# A minibinder against a RelE/ParE family toxin

Our target was a RelE/ParE family toxin, the toxic partner in a type II toxin-antitoxin system. The site lay near the start of its chain, where a strand and neighbouring helices offered exposed backbone beside a largely hydrophobic surface.

Here is the target sequence: MLQIVFNKISAAEVSSIPTLEQLDLLGDFQVSESTLQTLDDARFGKMEKDGKILYRYVAKDYRIYFEVIEGKVIVHRVLHANSLNDFLFRTNISPTAGEDEILSQSKHFWKLIDEGKNASKA

And here is the starting minibinder: QISIIDYIIRLLENLAEELKEDGLDSDFEIKEKGDYIYVTLYIYEDGKLIKKSKFHFAKNYTFVLN

Here is the predicted structure of the unmutated complex.
């Protein structure tokens, strides 16, 4: 089981989730090295840009975006699916593409991830 | 920053207040065992147990708060 770190931004995002959903999310969100290597759990996905790997976990209507840094899970953002729809509608990408593929091509999405990542350095 | 157990206790207390507003009583048990925290939540309506929920949380969480 990898250590999981919620930073200032992602901790605030988790705390805004309705209480029962938050309990379910925190109880269900577990990361092992084998899960990330095999991705045999459909809740986990992998996105890549410029040689850097971003992982995604699906918790009902929420998405947890994280990196693995020095053997730790660093959570950059915890976002509601509806907020992602706004990003999807702003791109000139075919709506038949999968969510992860569409978002991986969005400069706005990666900027949002980078903002979360920079909070870990503060 | 706060520990996962303190965070979970806060969440359970908040949930109890929310349930009370809906006319429901609740109680919970917390046990630490190994690398996990085990929670059992009991929900009552008019003194009758109507739901029993179990959660487990790994102790491998860190929350950075202001």
């Amino acid at each position: 089981m990898l250590q999981i770190v919620f930073n200032k931004i992602s901790a605030a995002e988790v705390s805004s989730i309705p209480t029962l959903e938050q309990l379910d999310l925190l109880g269900d969100f577990q990361v092992s090295e084998s899960t990330l290597q095999t991705l045999d759990d459909a809740r986990f996905g992998k996105m890549e840009k410029d040689g850097k790997i971003l992982y995604r976990y699906v918790a009902k209507d929420y998405r947890i975006y994280f990196e693995v840094i020095e053997g730790k899970v660093i959570v950059h953002r915890v976002l509601h699916a509806n907020s992602l729809n706004d990003f999807l509608f702003r791109t000139n990408i075919s709506p038949t593409a999968g969510e992860d593929e569409i978002l991986s091509q969005s400069k706005h999405f990666w900027k949002l991830i980078d903002e979360g990542k920079n909070a870990s350095k503060a | 920053q706060i520990s996962i157990i303190d965070y979970i206790i806060r969440l359970l207390e908040n949930l109890a207040e929310e349930l009370k507003e809906d006319g429901l009583d609740s109680d919970f048990e917390i046990k630490e065992k190994g690398d996990y925290i085990y929670v059992t939540l009991y929900i009552y309506e008019d003194g009758k147990l109507i739901k029993k929920s179990k959660f487990h949380f790994a102790k491998n969480y860190t929350f950075v708060l202001n």

Every structure and outcome I will describe came from prediction, so treat the effects on binding as informed guesses that have not been measured.

At the outset, the binder's first helix laid Y7, I8, L11 and L15 across the target's T19, Q22, L23 and L26. Binder residues 60 to 64 ran alongside the target strand, forming backbone hydrogen bonds with I4 and F6, while the binder's F55, F57, Y61 and F63 covered nearby hydrophobic side chains. A script chose the substitutions, and each variant was compared with the parent sequence, meaning the best design up to that point.

## The first helix and the surrounding contacts

Let's begin with E18T, which against the parent sequence was roughly a tie in predicted binding. In the binder's first helix, E18 had hydrogen-bonded to the target's T19. The shorter threonine made no lasting contact, which suggested that this bond contributed little.

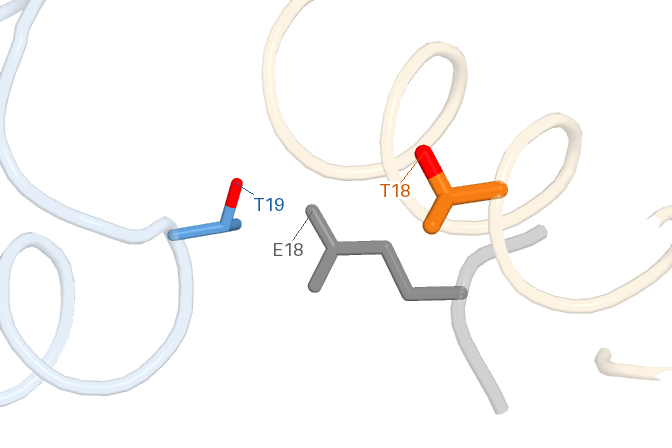
E18T beside target T19, with the old side chain in gray, the new one in orange and the target's residues in blue. Here and below, any dashes link polar atoms that lie close in one sampled model; the description keeps to bonds found in a majority of the models.

Once N60R was introduced, the modelled interaction stayed about the same. This loop asparagine had hydrogen-bonded to the backbone of target L2 and touched Q3. Arginine gave up the L2 bond and lay against M1 and Q3. It kept the backbone pairing with I4, which requires no particular side chain.

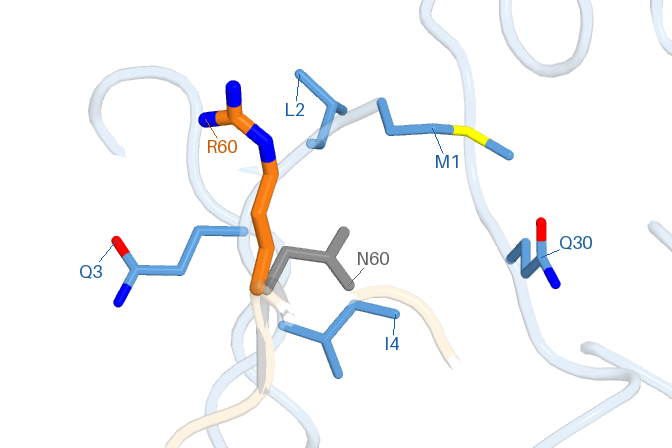
N60R with target residues M1, L2, Q3, I4 and Q30.

Adding Y7R, F57M and F63M together was expected to make binding far weaker. The original aromatic rings had all touched target L26, with Y7 also hydrogen-bonding to Q22, F57 covering L23 and G27, and F63 meeting F6. The variant could not be placed reliably on the target. Stripping so much aromatic cover from a hydrophobic patch was a plausible cause, though no single substitution could be blamed.

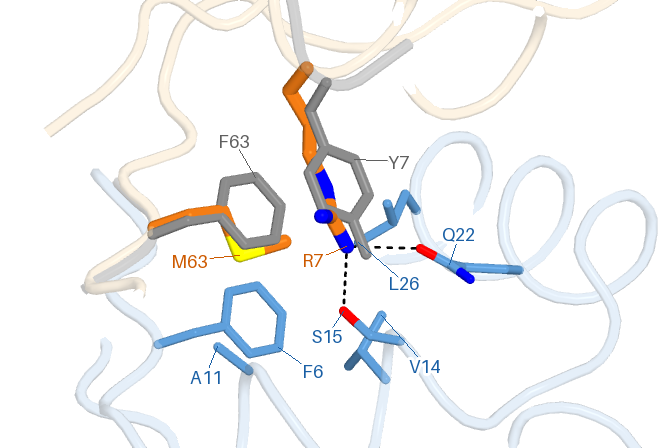
Y7R and F63M with target residues F6, A11, Q22 and L26.

When I8Y, L11R and L65G were set against the parent sequence, the predicted advantage went to the parent. In the helix, Y8 kept target L23 and added L26, but R11 only grazed S15, T19 and Q22, where leucine had rested on T19, Q22 and L23. Glycine lost loop residue L65's faint contact with target A11. A charge may have suited the leucine's place poorly, but these effects were not separated.

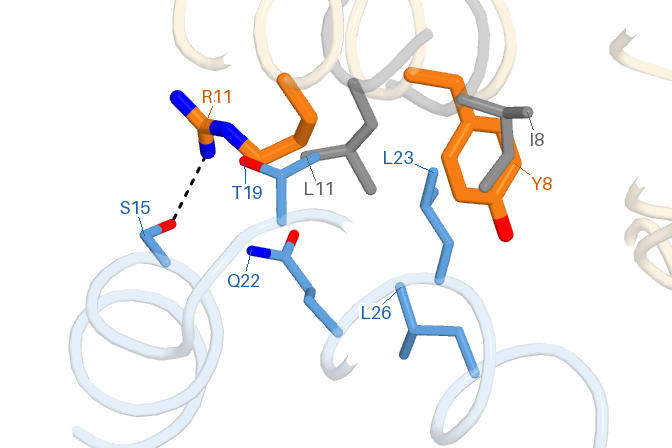
L11R and I8Y with target residues S15, T19, Q22, L23 and L26.

With N14H introduced, the computed interaction persisted essentially unaltered. Asparagine and histidine both just brushed the target's T19, so this helix position apparently had little to gain or lose from the exchange.

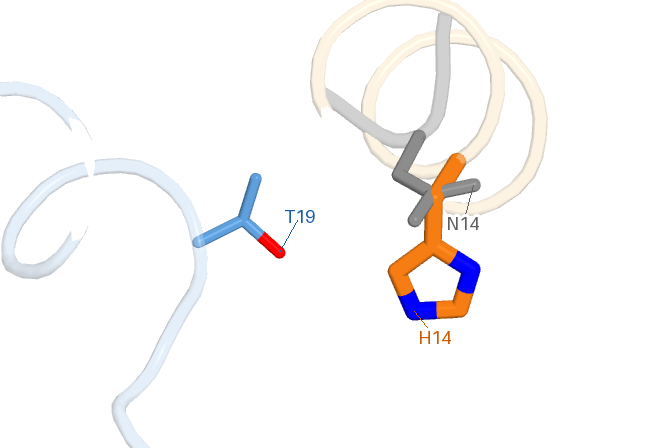
N14H beside target T19.

Adding Y7L, L11Y and H56S was predicted to make binding much weaker. Leucine could not reproduce Y7's hydrogen bond to target Q22, tyrosine brought extra bulk to L11's place beside T19 and L23, and serine replaced a strand histidine that had scarcely reached G27. I would suspect the helix substitutions, but no dependable complex emerged in which to check that.

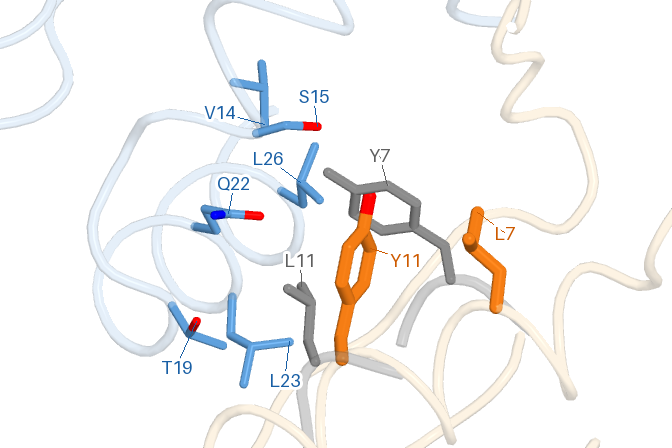
L11Y and Y7L with target residues T19, Q22, L23 and L26.

E18D versus the parent sequence came out about even in predicted binding. Aspartate kept the charge but was shorter, and the hydrogen bond to target T19 disappeared. As with threonine, the binder seemed able to spare it.

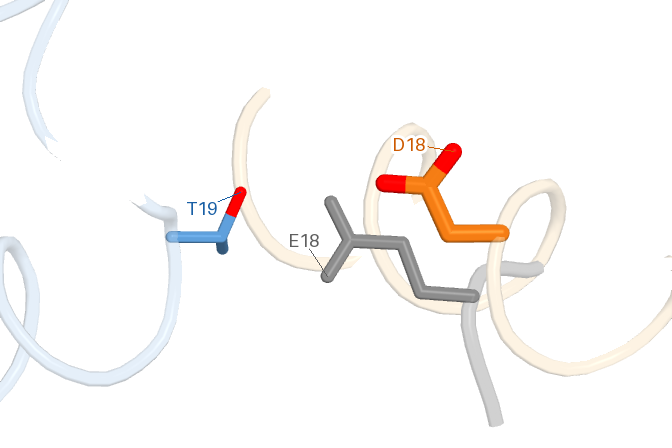
E18D beside target T19.

## The strand edge and its neighbours

Once L11H, N60Q and T62W were introduced, the modelled interaction remained about as strong. H11 touched target S15 and Q22, leaving T19 and L23. Q60 and W62 lost the backbone pairing with I4 and F6, and lay against M1 and F6 respectively. Elsewhere, the binder's Y7 hydrogen-bonded to S15 and its L12 reached L23, so new contacts may have offset the losses.

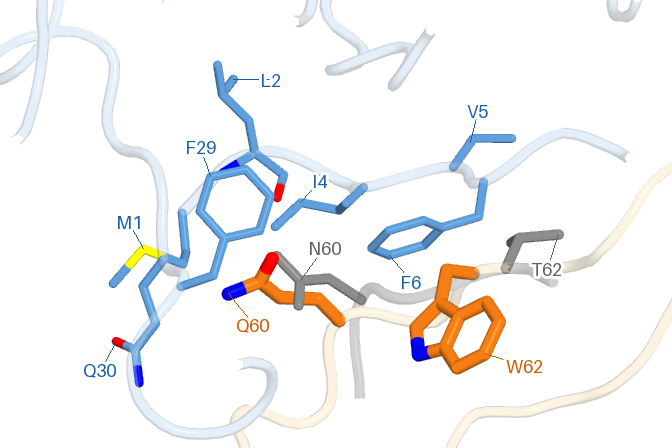
T62W and N60Q with target residues M1, L2, I4, V5 and F6.

Adding L11F, L15K and T62V was expected to weaken binding severely. Both helix leucines had rested on target T19, and T62 had paired with the backbone of I4 and F6. Valine generally suits strands, so a bulky ring and a new charge on the helix face looked the likelier culprits. With no trustworthy bound arrangement, that remained a guess.

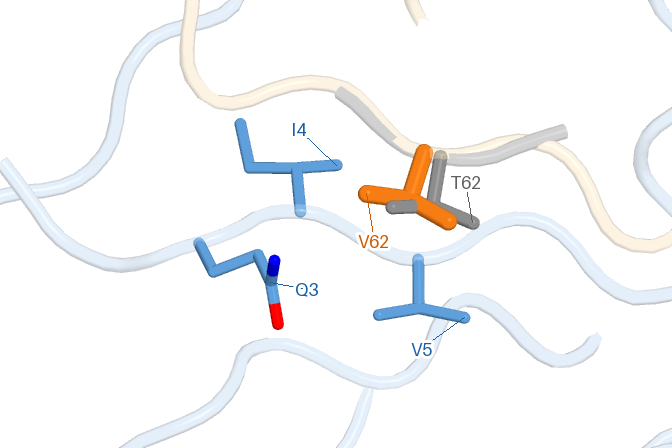
T62V with target residues Q3, I4 and V5.

For Y61M against the parent sequence, the predicted advantage went to the variant by a wide margin. On the binder's fourth strand, tyrosine had touched target I4, F6 and L26 and hydrogen-bonded to the backbone of L26 and F29. Methionine gave up those bonds and the F6 contact, settling among I4, L26 and F29.

Why might that help? A flexible, nonpolar chain may have fitted this hydrophobic recess better than a rigid ring, allowing its neighbours to settle too. The binder's F63 now reached target A11, and its H56 and N60 gained hydrogen bonds to Q30 and the M1 backbone. This variant became the parent sequence.

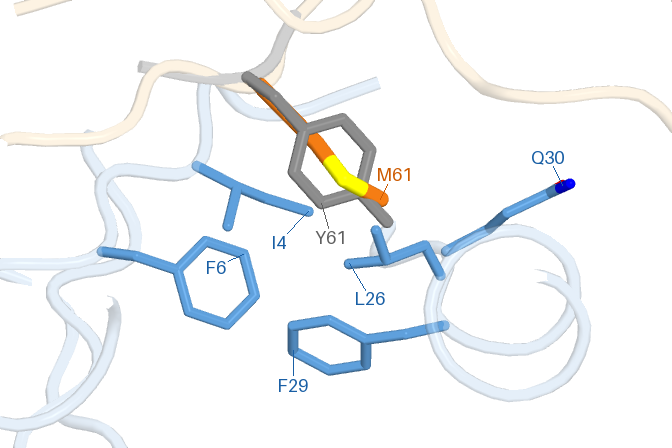
Y61M with target residues I4, F6, L26, F29 and Q30.

Once F55R, A58N and V64D were introduced, the predicted interaction strengthened. On the third strand, R55 kept phenylalanine's contact with target L23 and added a salt bridge to D24, using both its hydrocarbon stem and its charged tip. Where alanine had only skimmed Q30, N58 touched M1 and hydrogen-bonded to the L2 backbone. In the loop, D64 kept valine's backbone bond to F6 and its contacts with N7 and K8, whose positive charge may have favored an acid.

The recently gained bonds from binder H56 and N60 disappeared, while its D35 reached target M1 and its L65 settled on A11. The credit belonged to the substitutions as a group, and all were carried forward with M61 in the new parent sequence.

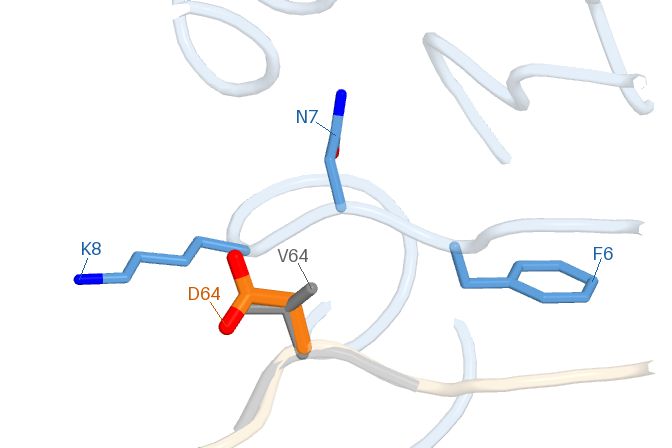
V64D with target residues F6, N7 and K8.

## The hydrophobic surface and its rim

Adding L19F, K51R and F63L was expected to leave binding much as it was. Binder positions 19 and 51 had no persistent target contact before or after. On the fourth strand, L63 lost phenylalanine's reach to target L26 but kept F6 and A11, suggesting that a smaller nonpolar side chain could serve here.

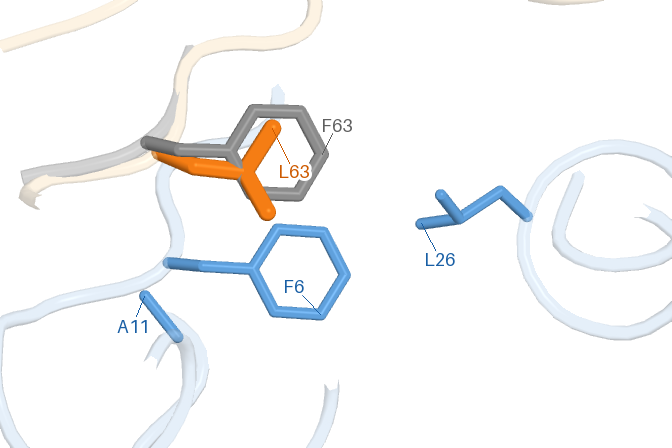
F63L with target residues F6, A11 and L26.

Y36F against the parent sequence was close to a draw in computed binding. Either ring, on the binder's second strand, lay against target M1, so the tyrosine hydroxyl seemed to add little.

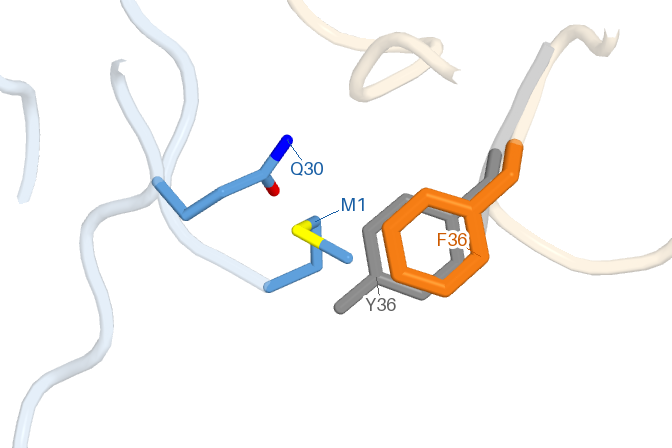
Y36F with target residues M1 and Q30.

With D64E introduced, the modelled interaction held about steady. Glutamate preserved the charge, the backbone bond to target F6 and the contacts with N7 and K8. Its extra length brought it against V5, with no evident benefit.

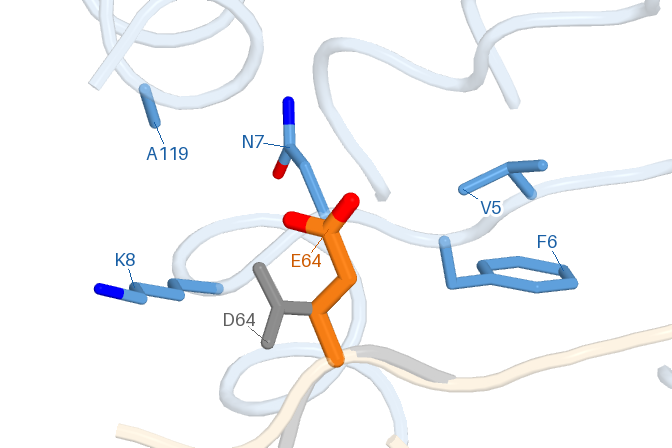
D64E with target residues V5, F6, N7 and K8.

Adding N14Q, V39I and N60Y was predicted to make little difference to binding. Q14 turned a glancing contact with target T19 into a hydrogen bond, and I39 just reached L23, which valine had not. Y60 added contacts with M1 and Q3 while keeping the backbone bond to I4. Extra contacts at the margins apparently counted for little.

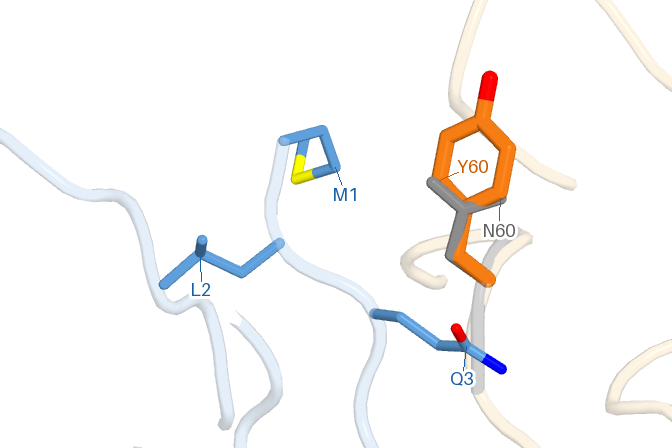
N60Y with target residues M1, L2 and Q3.

Comparing L11M, L15Y and F63Y with the parent sequence gave the predicted advantage to the parent. M11 still met target T19, Q22 and L23, and Y15 still met T19 and L20. Y63, however, kept F6 while losing A11 and L26, and the binder's I8 came away from L23. The hydrophobic fit seemed to have loosened, though this variant alone could not say which substitution was responsible.

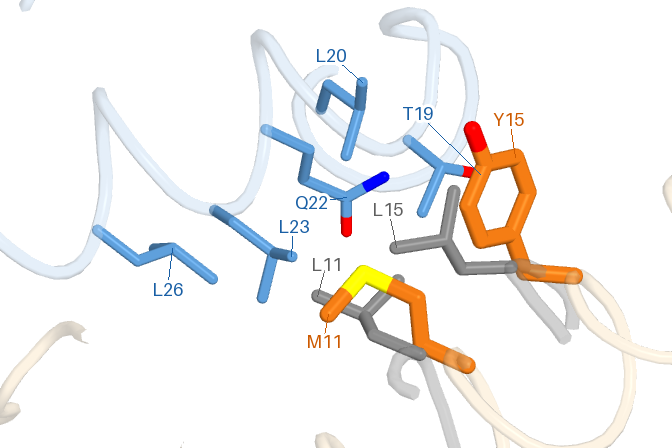
L11M and L15Y with target residues T19, L20, Q22, L23 and L26.

Once F63Y was introduced by itself, the predicted interaction weakened sharply. Tyrosine retained target F6 and A11 but lost L26, while binder D35 and N58 left M1 and D64 left K8. Leucine had also lost L26 in a variant that tied, so the likelier problem was a polar hydroxyl crowding a nonpolar space. The contacts did not explain why the preceding variant, which also carried Y63, suffered less.

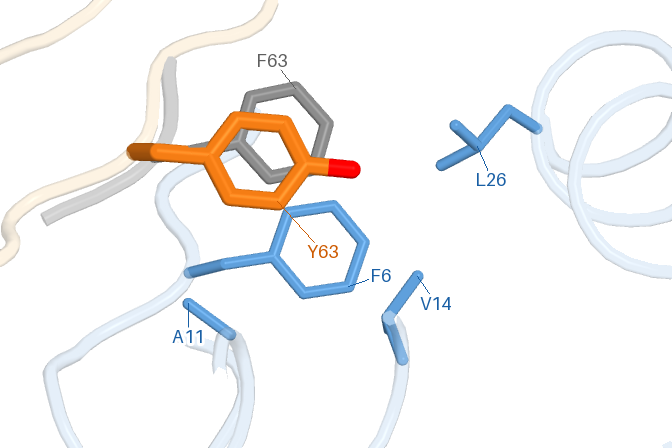
F63Y with target residues F6, A11, V14 and L26.

Adding F57Y was expected to leave binding roughly unchanged. The ring on the third strand still covered target L23, L26 and G27, and its hydroxyl found a partner in the L23 backbone. Notice that this was the same chemical change as at position 63. Here, the new hydrogen bond may have repaid the cost of taking the hydroxyl out of water.

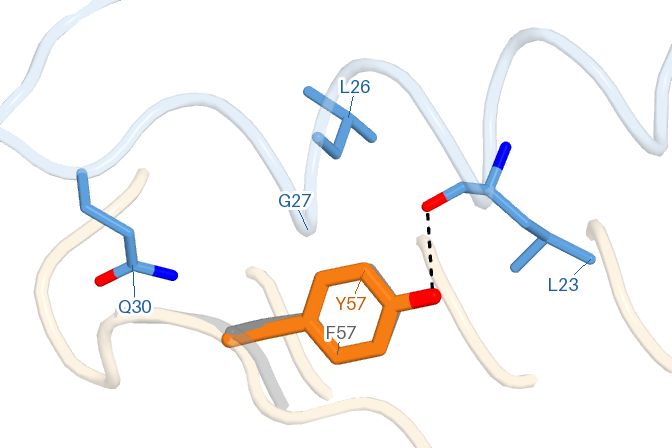
F57Y with target residues L23, L26, G27 and Q30.

L65N versus the parent sequence was effectively a tie in predicted binding. The loop leucine had rested on target A11, whereas asparagine only brushed K8. The binder's M61 also shifted from L26 and F29 toward F6, so its exact partners seemed open to some variation.

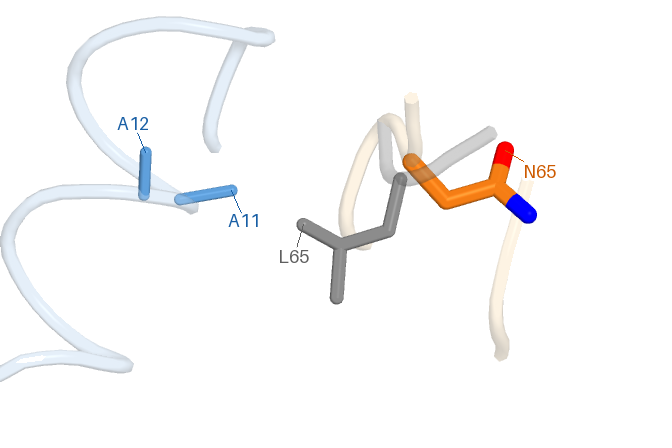
L65N with target residues A11 and A12.

## What this target wants from a binder

The best design overall carried F55R, A58N, Y61M and V64D. It had a confidently modelled interface and was predicted to bind far better than the starting design.

Here is its sequence: QISIIDYIIRLLENLAEELKEDGLDSDFEIKEKGDYIYVTLYIYEDGKLIKKSKRHFNKNMTFDLN

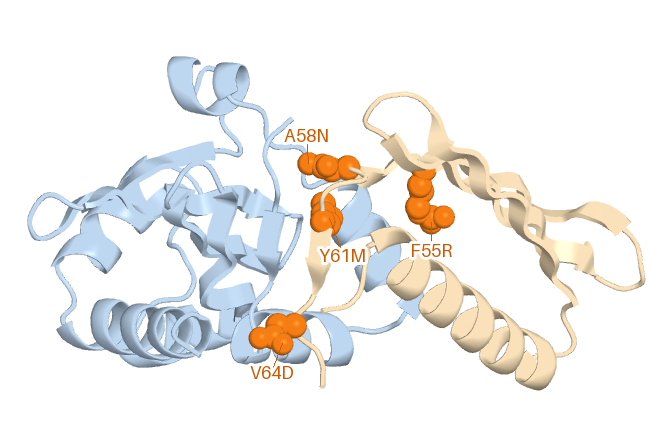
The final complex, with the target in pale blue, the binder in pale orange and the side chains that differ from the start as orange spheres.

So what did the predictions favor? Above all, they favored a nonpolar fit to the target's I4, F6, A11, L26 and F29. That meant a flexible methionine at binder position 61 and phenylalanine at 63, with leucine apparently tolerated there. Position 57 accepted phenylalanine or tyrosine over target L23, L26 and G27.

The best design also kept Y7, I8, L11 and L15 against the target helix, along with backbone pairing from positions 60, 62 and 64 to the target strand. Around that core, the predictions favored a combination of polar residues: arginine at 55 facing target D24, asparagine at 58 reaching the L2 backbone, and an acid at 64 near K8. Binder positions 14, 18, 36, 60 and 65 accepted the alternatives seen in variants that tied.

The clearest things to avoid, by these predictions, were tyrosine at 61 or 63 and replacing several aromatic contacts at once. Charged or large aromatic residues at 11 and 15 also looked risky, although they were only tried alongside other substitutions. Throughout, extra hydrogen bonds alone were a poor guide to predicted binding, and how a side chain suited its surroundings seemed to matter more.